The target was dCTP deaminase from Pseudomonadota, the enzyme that converts dCTP to dUTP; the sequence used may be a single domain of it.

Target sequence: MILAGPEILELIHSGVIKGAAPEYINGSSLDVRIGDEALIENLNRSAIIDLGAKEQLDMERVKIPAAGMMIHPGEFFMVATQEILDLPDDLSCEFKLRSSAGRAALNHALSGWADPGFYGTLTLEFQNVCQYHRLLVRPGMRLGQLVFHRHASAGEYSYRKRGRYNGQVAVTASMGVA

The binder was a 71-residue minibinder, with this starting sequence: MMDFEELRKAVKKLAKEVEKRDKKDPYLEHYVRFAQYYIDSFSEVDEEMIEFYLNRIYEFLKNALKELKKQ

Here is the predicted structure of the unmutated complex.
Amino acid sequence: MILAGPEILELIHSGVIKGAAPEYINGSSLDVRIGDEALIENLNRSAIIDLGAKEQLDMERVKIPAAGMMIHPGEFFMVATQEILDLPDDLSCEFKLRSSAGRAALNHALSGWADPGFYGTLTLEFQNVCQYHRLLVRPGMRLGQLVFHRHASAGEYSYRKRGRYNGQVAVTASMGVA
Amino acid sequence: MMDFEELRKAVKKLAKEVEKRDKKDPYLEHYVRFAQYYIDSFSEVDEEMIEFYLNRIYEFLKNALKELKKQ
């Protein structure tokens, strides 16, 4: 069951969603804001990352100035939401780009699901798919929104008990696929 | 670390050399193109980003030179 605005507001008041601005609630979603740190590909290491060997992506952590950071054509970057999720075992959420971000040629292709029991910020992966235009990004921009799903309790399958990234509040690179 | 003018001149020299080549190398062209993106944007960056930009230009230049040595 997708939660509507009043139910999302209750999630904010109960602390399930921390750091959220109630004015960003939509009919059945919540706009979220990007933080002030990005991960950008580190170029001074091996060009090959073996995902099967649990090698992490080699990323450089960069502070995004209040005035903004330019993302050049084809560049990939990762950021975390400012909002912190503390999902109960009967609630999941997914990230969707806002149409304005998609029309600015940001591609969000990789991750956007928070499992029941997840605690932390949601890591977002973007690519500037322009061939020519640079995109200026700033902390606090609302690039996307969360849609919340109420369901039966995950029980022992809760992310709280099994999750790889649980408890993270800063943007984190991949831990591999094996 | 090379200063911006040293980096800009080195990338400009390399870009001219790459343009003259009969054999195209997409990795070499990629590194040179991205170094040029950062160079072209340099005058517009916030003061907090200056060191990051210099390092990116250097790293793209370094990777382009490594690619040349493979040939």

Both the structures and the binding effects described here were computed, and none was measured.

The target site was a patch of strands edged by loops. Its strands supplied I40, V62, M69 and M70 as greasy surface, E41, E60 and E75 as acids, and K63 and H72 as polar or basic neighbours. The loops added L43, P65, A67, G68, P73 and R134. The binder met this patch with its second and third helices. On helix 2, F34, Y37 and Y38 lay near H72, P73 and E75, while S41 and E44 reached R134. On helix 3, M49 and F52 covered V62 and its surroundings, R56 lay among E41, L43 and E75, and E59 and F60 rested against L43.

## Variant 1: Y37N/R56Y/E59Y

Here the triple substitution Y37N/R56Y/E59Y was examined. Binding to the target was predicted to be diminished by it, and the parent sequence stayed as it was. In the parent sequence, Y37 (helix 2) packed against the target's H72 and P73. R56 (helix 3) packed on L43, hydrogen-bonded to the backbone of E41 and formed a salt bridge with E75; E59 lay on L43. The model did not settle on a placement for the variant, so its new contacts could not be read. Tyrosine carries no positive charge to pair with E75, which probably contributed, though three changes came together.

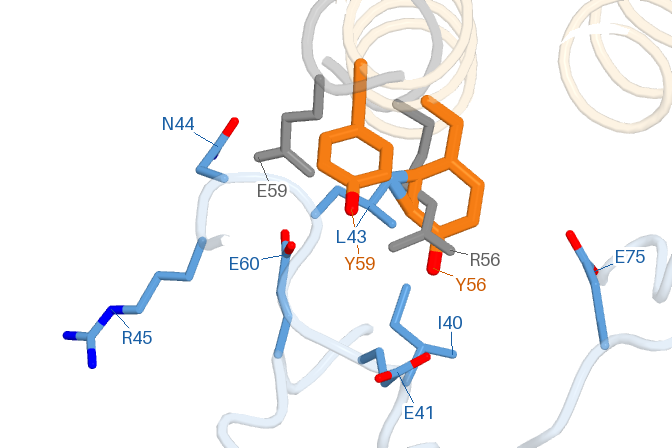
R56Y and E59Y on the binder (old side chains gray, new ones orange) beside the target's I40, E41, L43, E60 and E75 (blue). Each close-up shows one of several predicted models, with close polar atoms joined by dashes; the text follows the consensus of the predictions, so the two can differ.

## Variant 2: D46L/M49V/F52M

The D46L/M49V/F52M variant bound the target worse, probably, and was not carried forward. D46, in the loop between the helices, had packed on the target's P65. On helix 3, M49 had covered V62, P65 and M69, and F52 had covered E60 and V62. All three replacements were hydrophobic, yet no reliable arrangement emerged for them. Valine is smaller than methionine, and methionine lacks phenylalanine's aromatic ring, so poorer coverage of this patch is a plausible reason. The separate effects remained unknown.

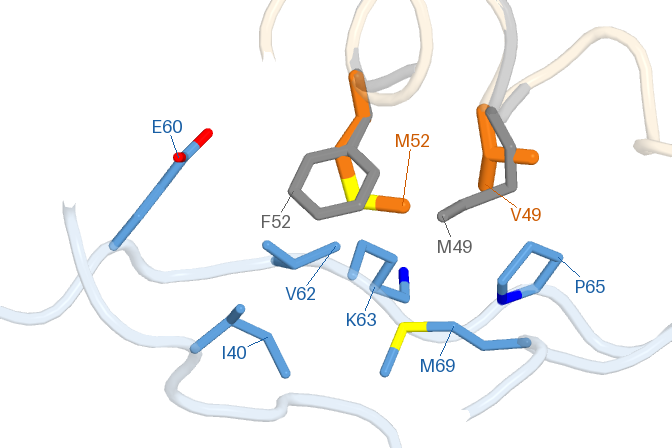
M49V and F52M laid onto the earlier design's pose, near the target's I40, E60, V62, P65 and M69.

## Variant 3: R56F

R56F against the target: unfavorable, by prediction. The parent sequence was kept. This substitution stood alone, so the loss could be assigned to position 56. The arginine had combined packing on the target's L43 with a hydrogen bond to the backbone of E41 and a salt bridge to E75. The variant's own pose was too uncertain to interpret. Phenylalanine is large and greasy but has no charge, and the likely cost was the lost pairing with the acid.

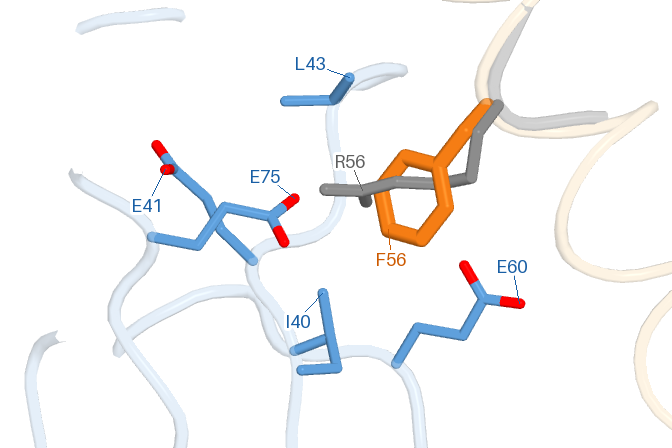
R56F laid onto the earlier design's pose, near the target's I40, E41, L43, E60 and E75.

## Variant 4: Y37S/E59G

Outcome of Y37S/E59G: predicted to stabilize the complex with the target. It became the new parent sequence. Y37 had packed on the target's H72 and P73; S37 instead hydrogen-bonded to H72 and R134, with a further hydrogen bond from its own backbone to R134. E59 had lain on L43, and G59 scarcely met it. Elsewhere, F52 added packing on M69, while S41 gave up its hydrogen bonds to H72 and R134 for packing on R134, and E44 lost its salt bridge to R134. A small polar side chain appeared to suit the H72 and R134 corner, but the pair was not separated, so neither substitution could be credited alone.

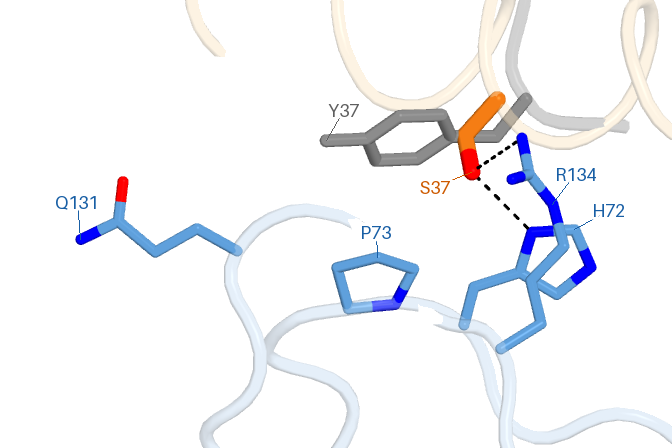
Y37S on the binder beside the target's H72, P73, Q131 and R134.

## Variant 5: Y38N/S41Y/E44V

Think of Y38N/S41Y/E44V as a severe downgrade to predicted binding; the parent sequence was retained. All three positions lie on helix 2. Y38 had packed on the target's H72 and E75 and hydrogen-bonded to E75, S41 had packed on M70 and R134, and E44 had only grazed M70. The variant gave no dependable pose. Asparagine has no aromatic ring to replace the tyrosine's packing, while S41Y put a bulky ring where a small side chain had been. Either may have mattered, and the data did not divide the blame.

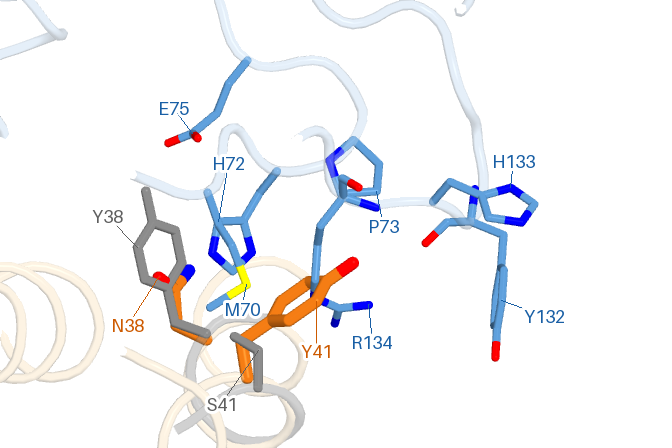
Y38N and S41Y laid onto the earlier design's pose, near the target's M70, H72, P73, E75 and R134.

## Variant 6: F52N/R56V/G59W

Status of F52N/R56V/G59W: affinity predicted to be far lower than that of the parent sequence, which therefore stood. On helix 3, F52 had packed across the target's I40, E60, V62 and M69. R56 had packed on I40 and L43, hydrogen-bonded to the backbone of E41 and paired with E75. G59 had made only light contact with L43. The model could not place the variant convincingly. Asparagine offers a polar group to a largely hydrophobic patch, and valine removes arginine's charge; both probably hurt. The effect of the tryptophan could not be told apart from theirs.

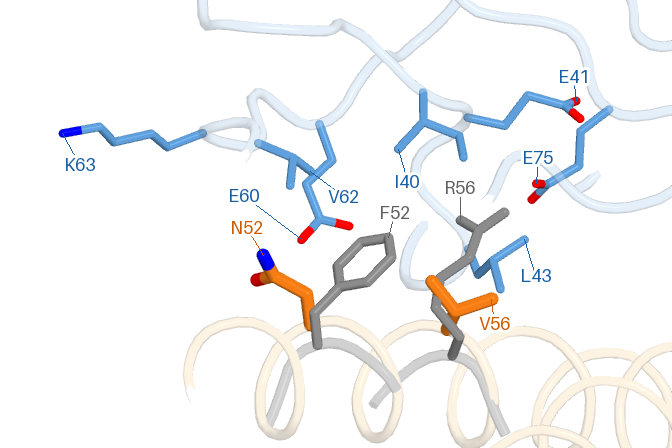
F52N and R56V laid onto the earlier design's pose, near the target's I40, E41, L43, E60, V62 and E75.

## Variant 7: F60W

Here F60W was examined. Binding to the target was predicted to be enhanced by it, and the substitution was carried forward. Both F60 and W60, on helix 3, packed on the target's L43, so the type of contact did not change. Tryptophan's larger aromatic surface may have covered the leucine more fully. The new model also showed a hydrogen bond from S41 to R134 in place of packing there, and an added salt bridge from R56 to E60.

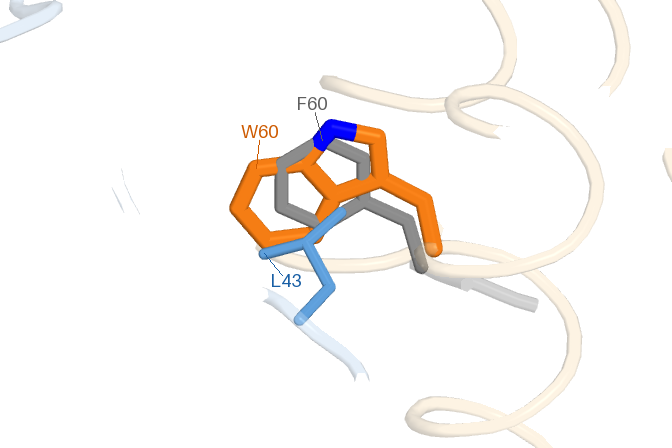
F60W on the binder beside the target's L43.

## Variant 8: Y38I/V45I/Y53F

The Y38I/V45I/Y53F variant bound the target far worse, probably, and the parent sequence was kept. Y38 had packed on the target's H72 and E75 and hydrogen-bonded to E75. Y53, on helix 3, had packed on H72 and hydrogen-bonded to it, while V45 in the loop had merely brushed M70. No trustworthy pose was obtained. Isoleucine and phenylalanine both lack tyrosine's hydroxyl, so lost polar contacts are a reasonable suspicion. The result did not show which position was responsible.

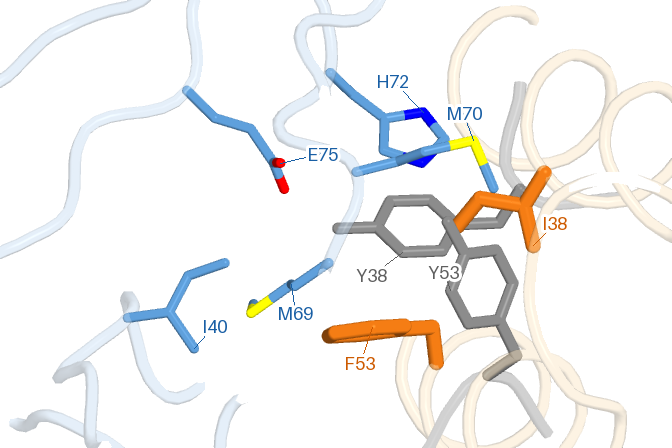
Y38I and Y53F laid onto the earlier design's pose, near the target's I40, M69, M70, H72 and E75.

## Variant 9: S41H/F52L/R56H

S41H/F52L/R56H against the target: strongly unfavorable, as modelled. The parent sequence remained in place. S41 had packed on the target's M70 and hydrogen-bonded to R134. F52 had packed on I40, V62 and M69. R56 had packed on I40 and L43, hydrogen-bonded to the backbone of E41 and bridged both E60 and E75. Contacts in the variant were too uncertain to describe. Histidine is shorter than arginine and often uncharged, making it a weaker expected partner for two acids. The changes at 41 and 52 may also have contributed.

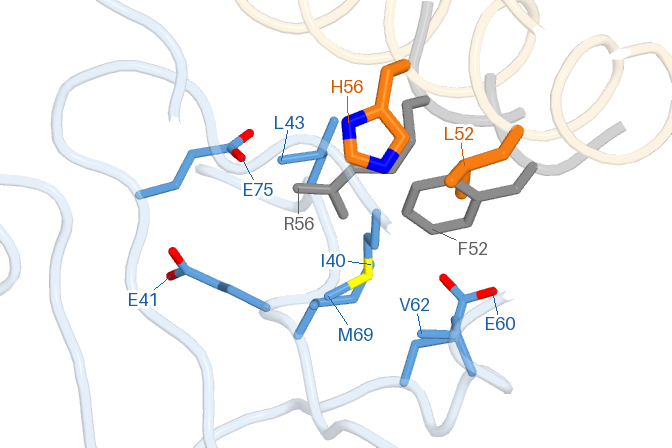
F52L and R56H on the binder near the target's I40, E41, L43, E60, V62, M69 and E75.

## Variant 10: D46M/F52E

Outcome of D46M/F52E: predicted to destabilize the complex with the target by a large margin. It was set aside. D46 had packed on the target's A67, and F52 on I40, V62 and M69. The variant yielded no pose worth reading. Glutamate would bring a negative charge to a hydrophobic patch that also contains the acid E60, a probable source of trouble. D46M was not tested separately.

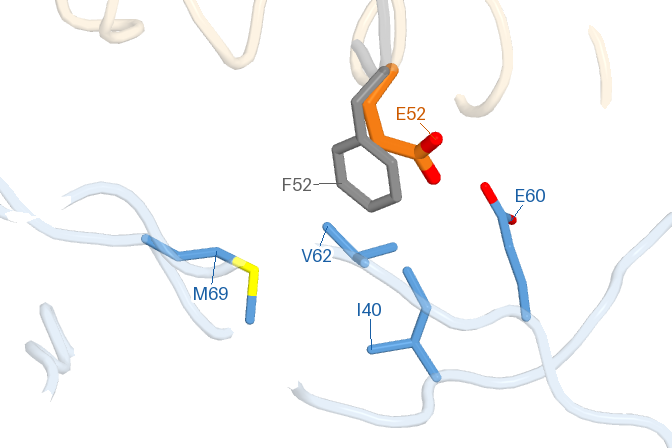
F52E on the binder near the target's I40, E60, V62 and M69.

## Variant 11: F34I/R56K

Think of F34I/R56K as a large downgrade to expected binding; the parent sequence was unchanged. This time the contacts could be read. F34 (helix 2) had packed on the target's E75, whereas I34 only skimmed P73. K56 kept the hydrogen bond to the backbone of E41 and the salt bridge to E60, but lost the arginine's packing on I40 and L43 and its salt bridge to E75. S41 exchanged its hydrogen bond to R134 for packing, and D46 lost its contact with A67. Keeping the positive charge at 56 was evidently not enough to rescue the pair, though the share due to F34I was unclear.

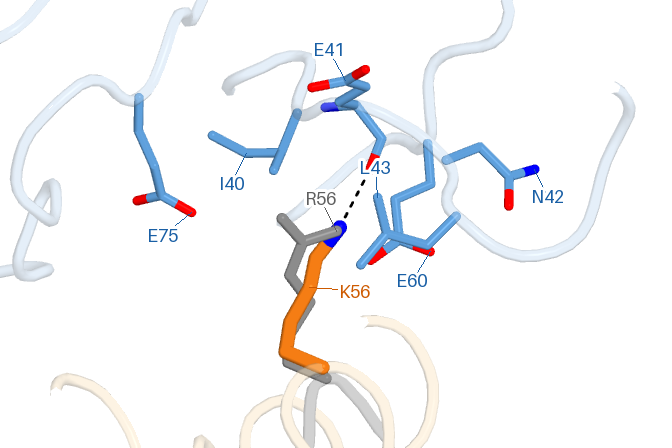
R56K on the binder near the target's I40, E41, L43, E60 and E75.

## Variant 12: D46A/Y53N

Status of D46A/Y53N: affinity predicted to improve over the parent sequence, which this variant replaced. D46 had packed on the target's A67; A46 touched A67 and G68 only lightly. Y53 had packed on and hydrogen-bonded to H72, while N53 kept just a slight contact. S41 swapped its hydrogen bond to R134 for packing, and R56 lost its bridge to E60 while keeping the one to E75. The contacts mostly shrank and did not explain the gain. Nor could it be assigned to either substitution.

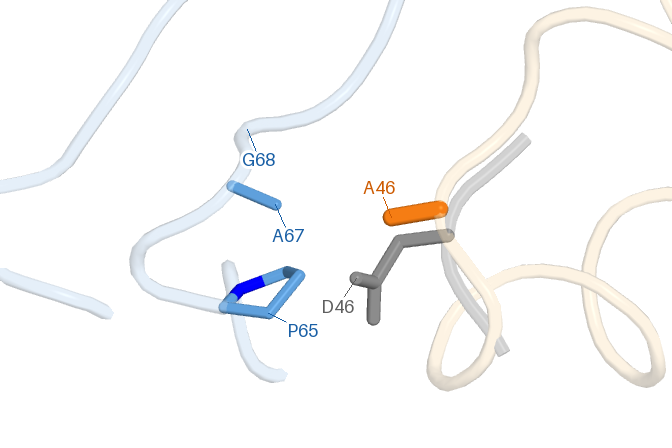
D46A on the binder beside the target's P65, A67 and G68.

## Variant 13: F34M/S41G/N63L

Here F34M/S41G/N63L was examined. Binding to the target was predicted to be enhanced by it, and all three substitutions were carried forward. M34 packed on the target's E75, as F34 had. G41 met M70 and R134 only faintly, where S41 had packed on both. At the far end of helix 3, N63 had hydrogen-bonded to the backbone of L43, and L63 packed on L43 instead. Leucine against leucine is a sound hydrophobic match and may have helped, but the three effects were not isolated.

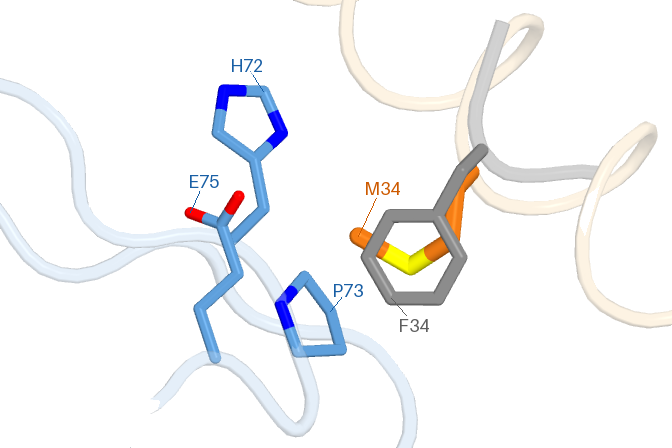
F34M on the binder beside the target's H72, P73 and E75.

## Variant 14: R56V

The R56V variant bound the target far worse, probably, so R56 was retained. As a single substitution, it placed the loss at this position. R56 had packed on the target's I40 and L43, hydrogen-bonded to the backbone of E41 and paired with E75. V56 only grazed L43. Losses spread further: S37 no longer hydrogen-bonded to R134, and F52 no longer packed on M69. Valine is short and uncharged, so it could replace neither arginine's reach nor its pairing with the acid.

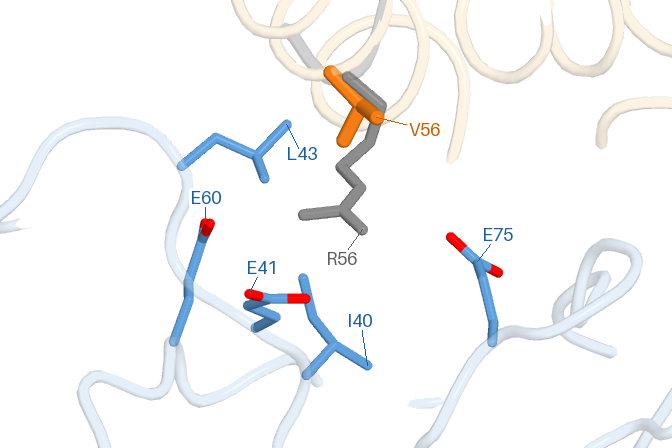
R56V on the binder near the target's I40, E41, L43, E60 and E75.

## Variant 15: S43P/F52Y

S43P/F52Y against the target: no real effect, by prediction. The parent sequence was kept. Position 43, near the end of helix 2, had no steady contact with the target before or after. F52 and Y52 both packed on I40, E60, V62 and M69. Tyrosine kept the aromatic ring, which probably explains why that packing survived.

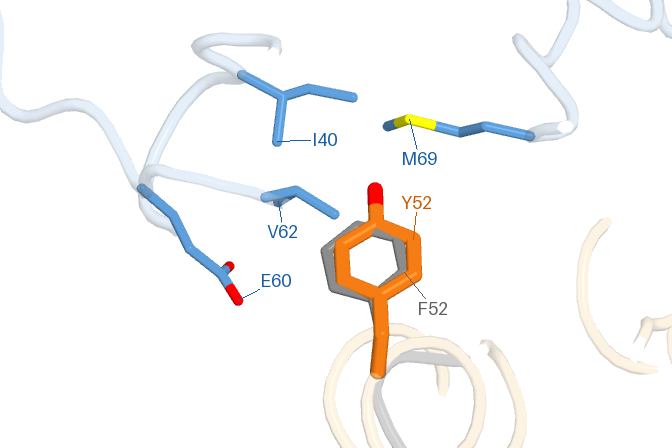
F52Y on the binder near the target's I40, E60, V62 and M69.

## Variant 16: E44V/V45M/W60S

Outcome of E44V/V45M/W60S: predicted to destabilize the complex with the target severely. The parent sequence stood. E44 and V45 had each made only marginal contact with the target's M70, while W60 had packed on L43. The variant's pose could not be trusted. Serine is small and polar and cannot supply tryptophan's broad hydrophobic surface, so W60S was a likely contributor, though not a proven sole cause.

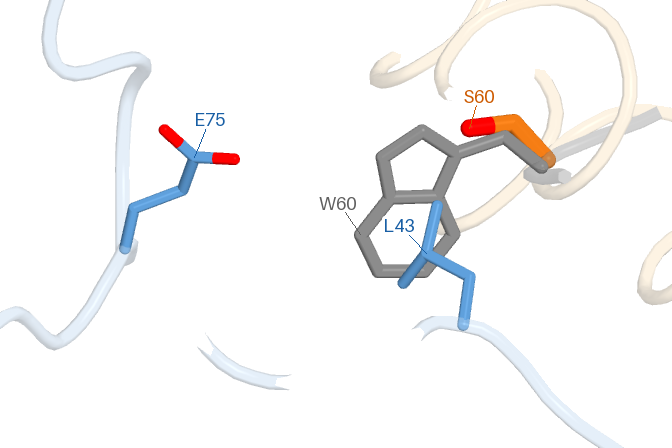
W60S on the binder near the target's L43 and E75.

## Variant 17: F52Y

Think of F52Y as a neutral edit for predicted binding; it was not carried forward. Tested alone, Y52 packed on the same target residues as F52: I40, E60, V62 and M69. The added hydroxyl gained no recorded contact, and the shared aromatic ring plausibly accounts for the similar result.

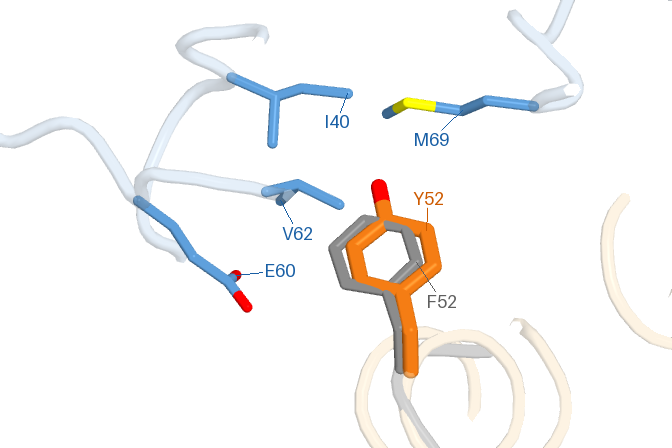
F52Y on the binder near the target's I40, E60, V62 and M69.

## The final design

The best design was therefore the parent sequence established by F34M/S41G/N63L, which also carried Y37S, E59G, F60W, D46A and Y53N. It was predicted to bind far better than the starting design, with a confidently modelled interface.

Final sequence: MMDFEELRKAVKKLAKEVEKRDKKDPYLEHYVRMAQSYIDGFSEVAEEMIEFNLNRIYGWLKLALKELKKQ

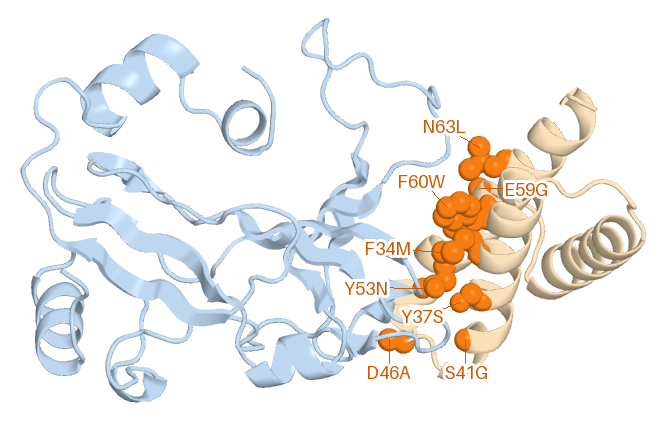
The whole final complex, with the target pale blue, the binder pale orange, and side chains that differ from the start shown as orange spheres.

## What this target wants from a binder

The predictions favored arginine at position 56 above all. It joined packing on the target's I40 and L43 to a hydrogen bond with the backbone of E41 and a salt bridge with E75. Phenylalanine and valine each lowered predicted binding on their own. Tyrosine, histidine and lysine appeared only in losing combinations, so the case against them is less direct.

At position 52, an aromatic ring suited the patch of I40, E60, V62 and M69. Phenylalanine and tyrosine were about equal, while combinations containing methionine, asparagine, leucine or glutamate all fared worse. M49 and E48 completed this side by packing on P65, with M49 also reaching M69. E48 was never varied, and M49V was seen only in a losing group.

L43 called for hydrophobic cover. Tryptophan at 60 was favored over phenylalanine in a direct comparison, and L63 added packing within a winning group. Position 59 seemed not to need a large side chain: glycine was part of a winning pair, while tyrosine and tryptophan occurred only in losing groups.

Around H72, E75 and R134, the favored design used Y38 for packing and a hydrogen bond to E75, S37 for hydrogen bonds to H72 and R134, and M34 for packing on E75. Replacing Y38 with asparagine or isoleucine coincided with large losses, always alongside other changes. Small residues were accepted at 41 and 46, and asparagine at 53, in winning combinations; bulkier residues at 41 and 46 appeared only in losing ones.

For a new binder, the predictions favor keeping the arginine among the acids, aromatic or greasy side chains over the hydrophobic patches, and small or polar groups near H72 and R134. They advise against giving up the charge at 56 or placing polar or acidic groups at 52.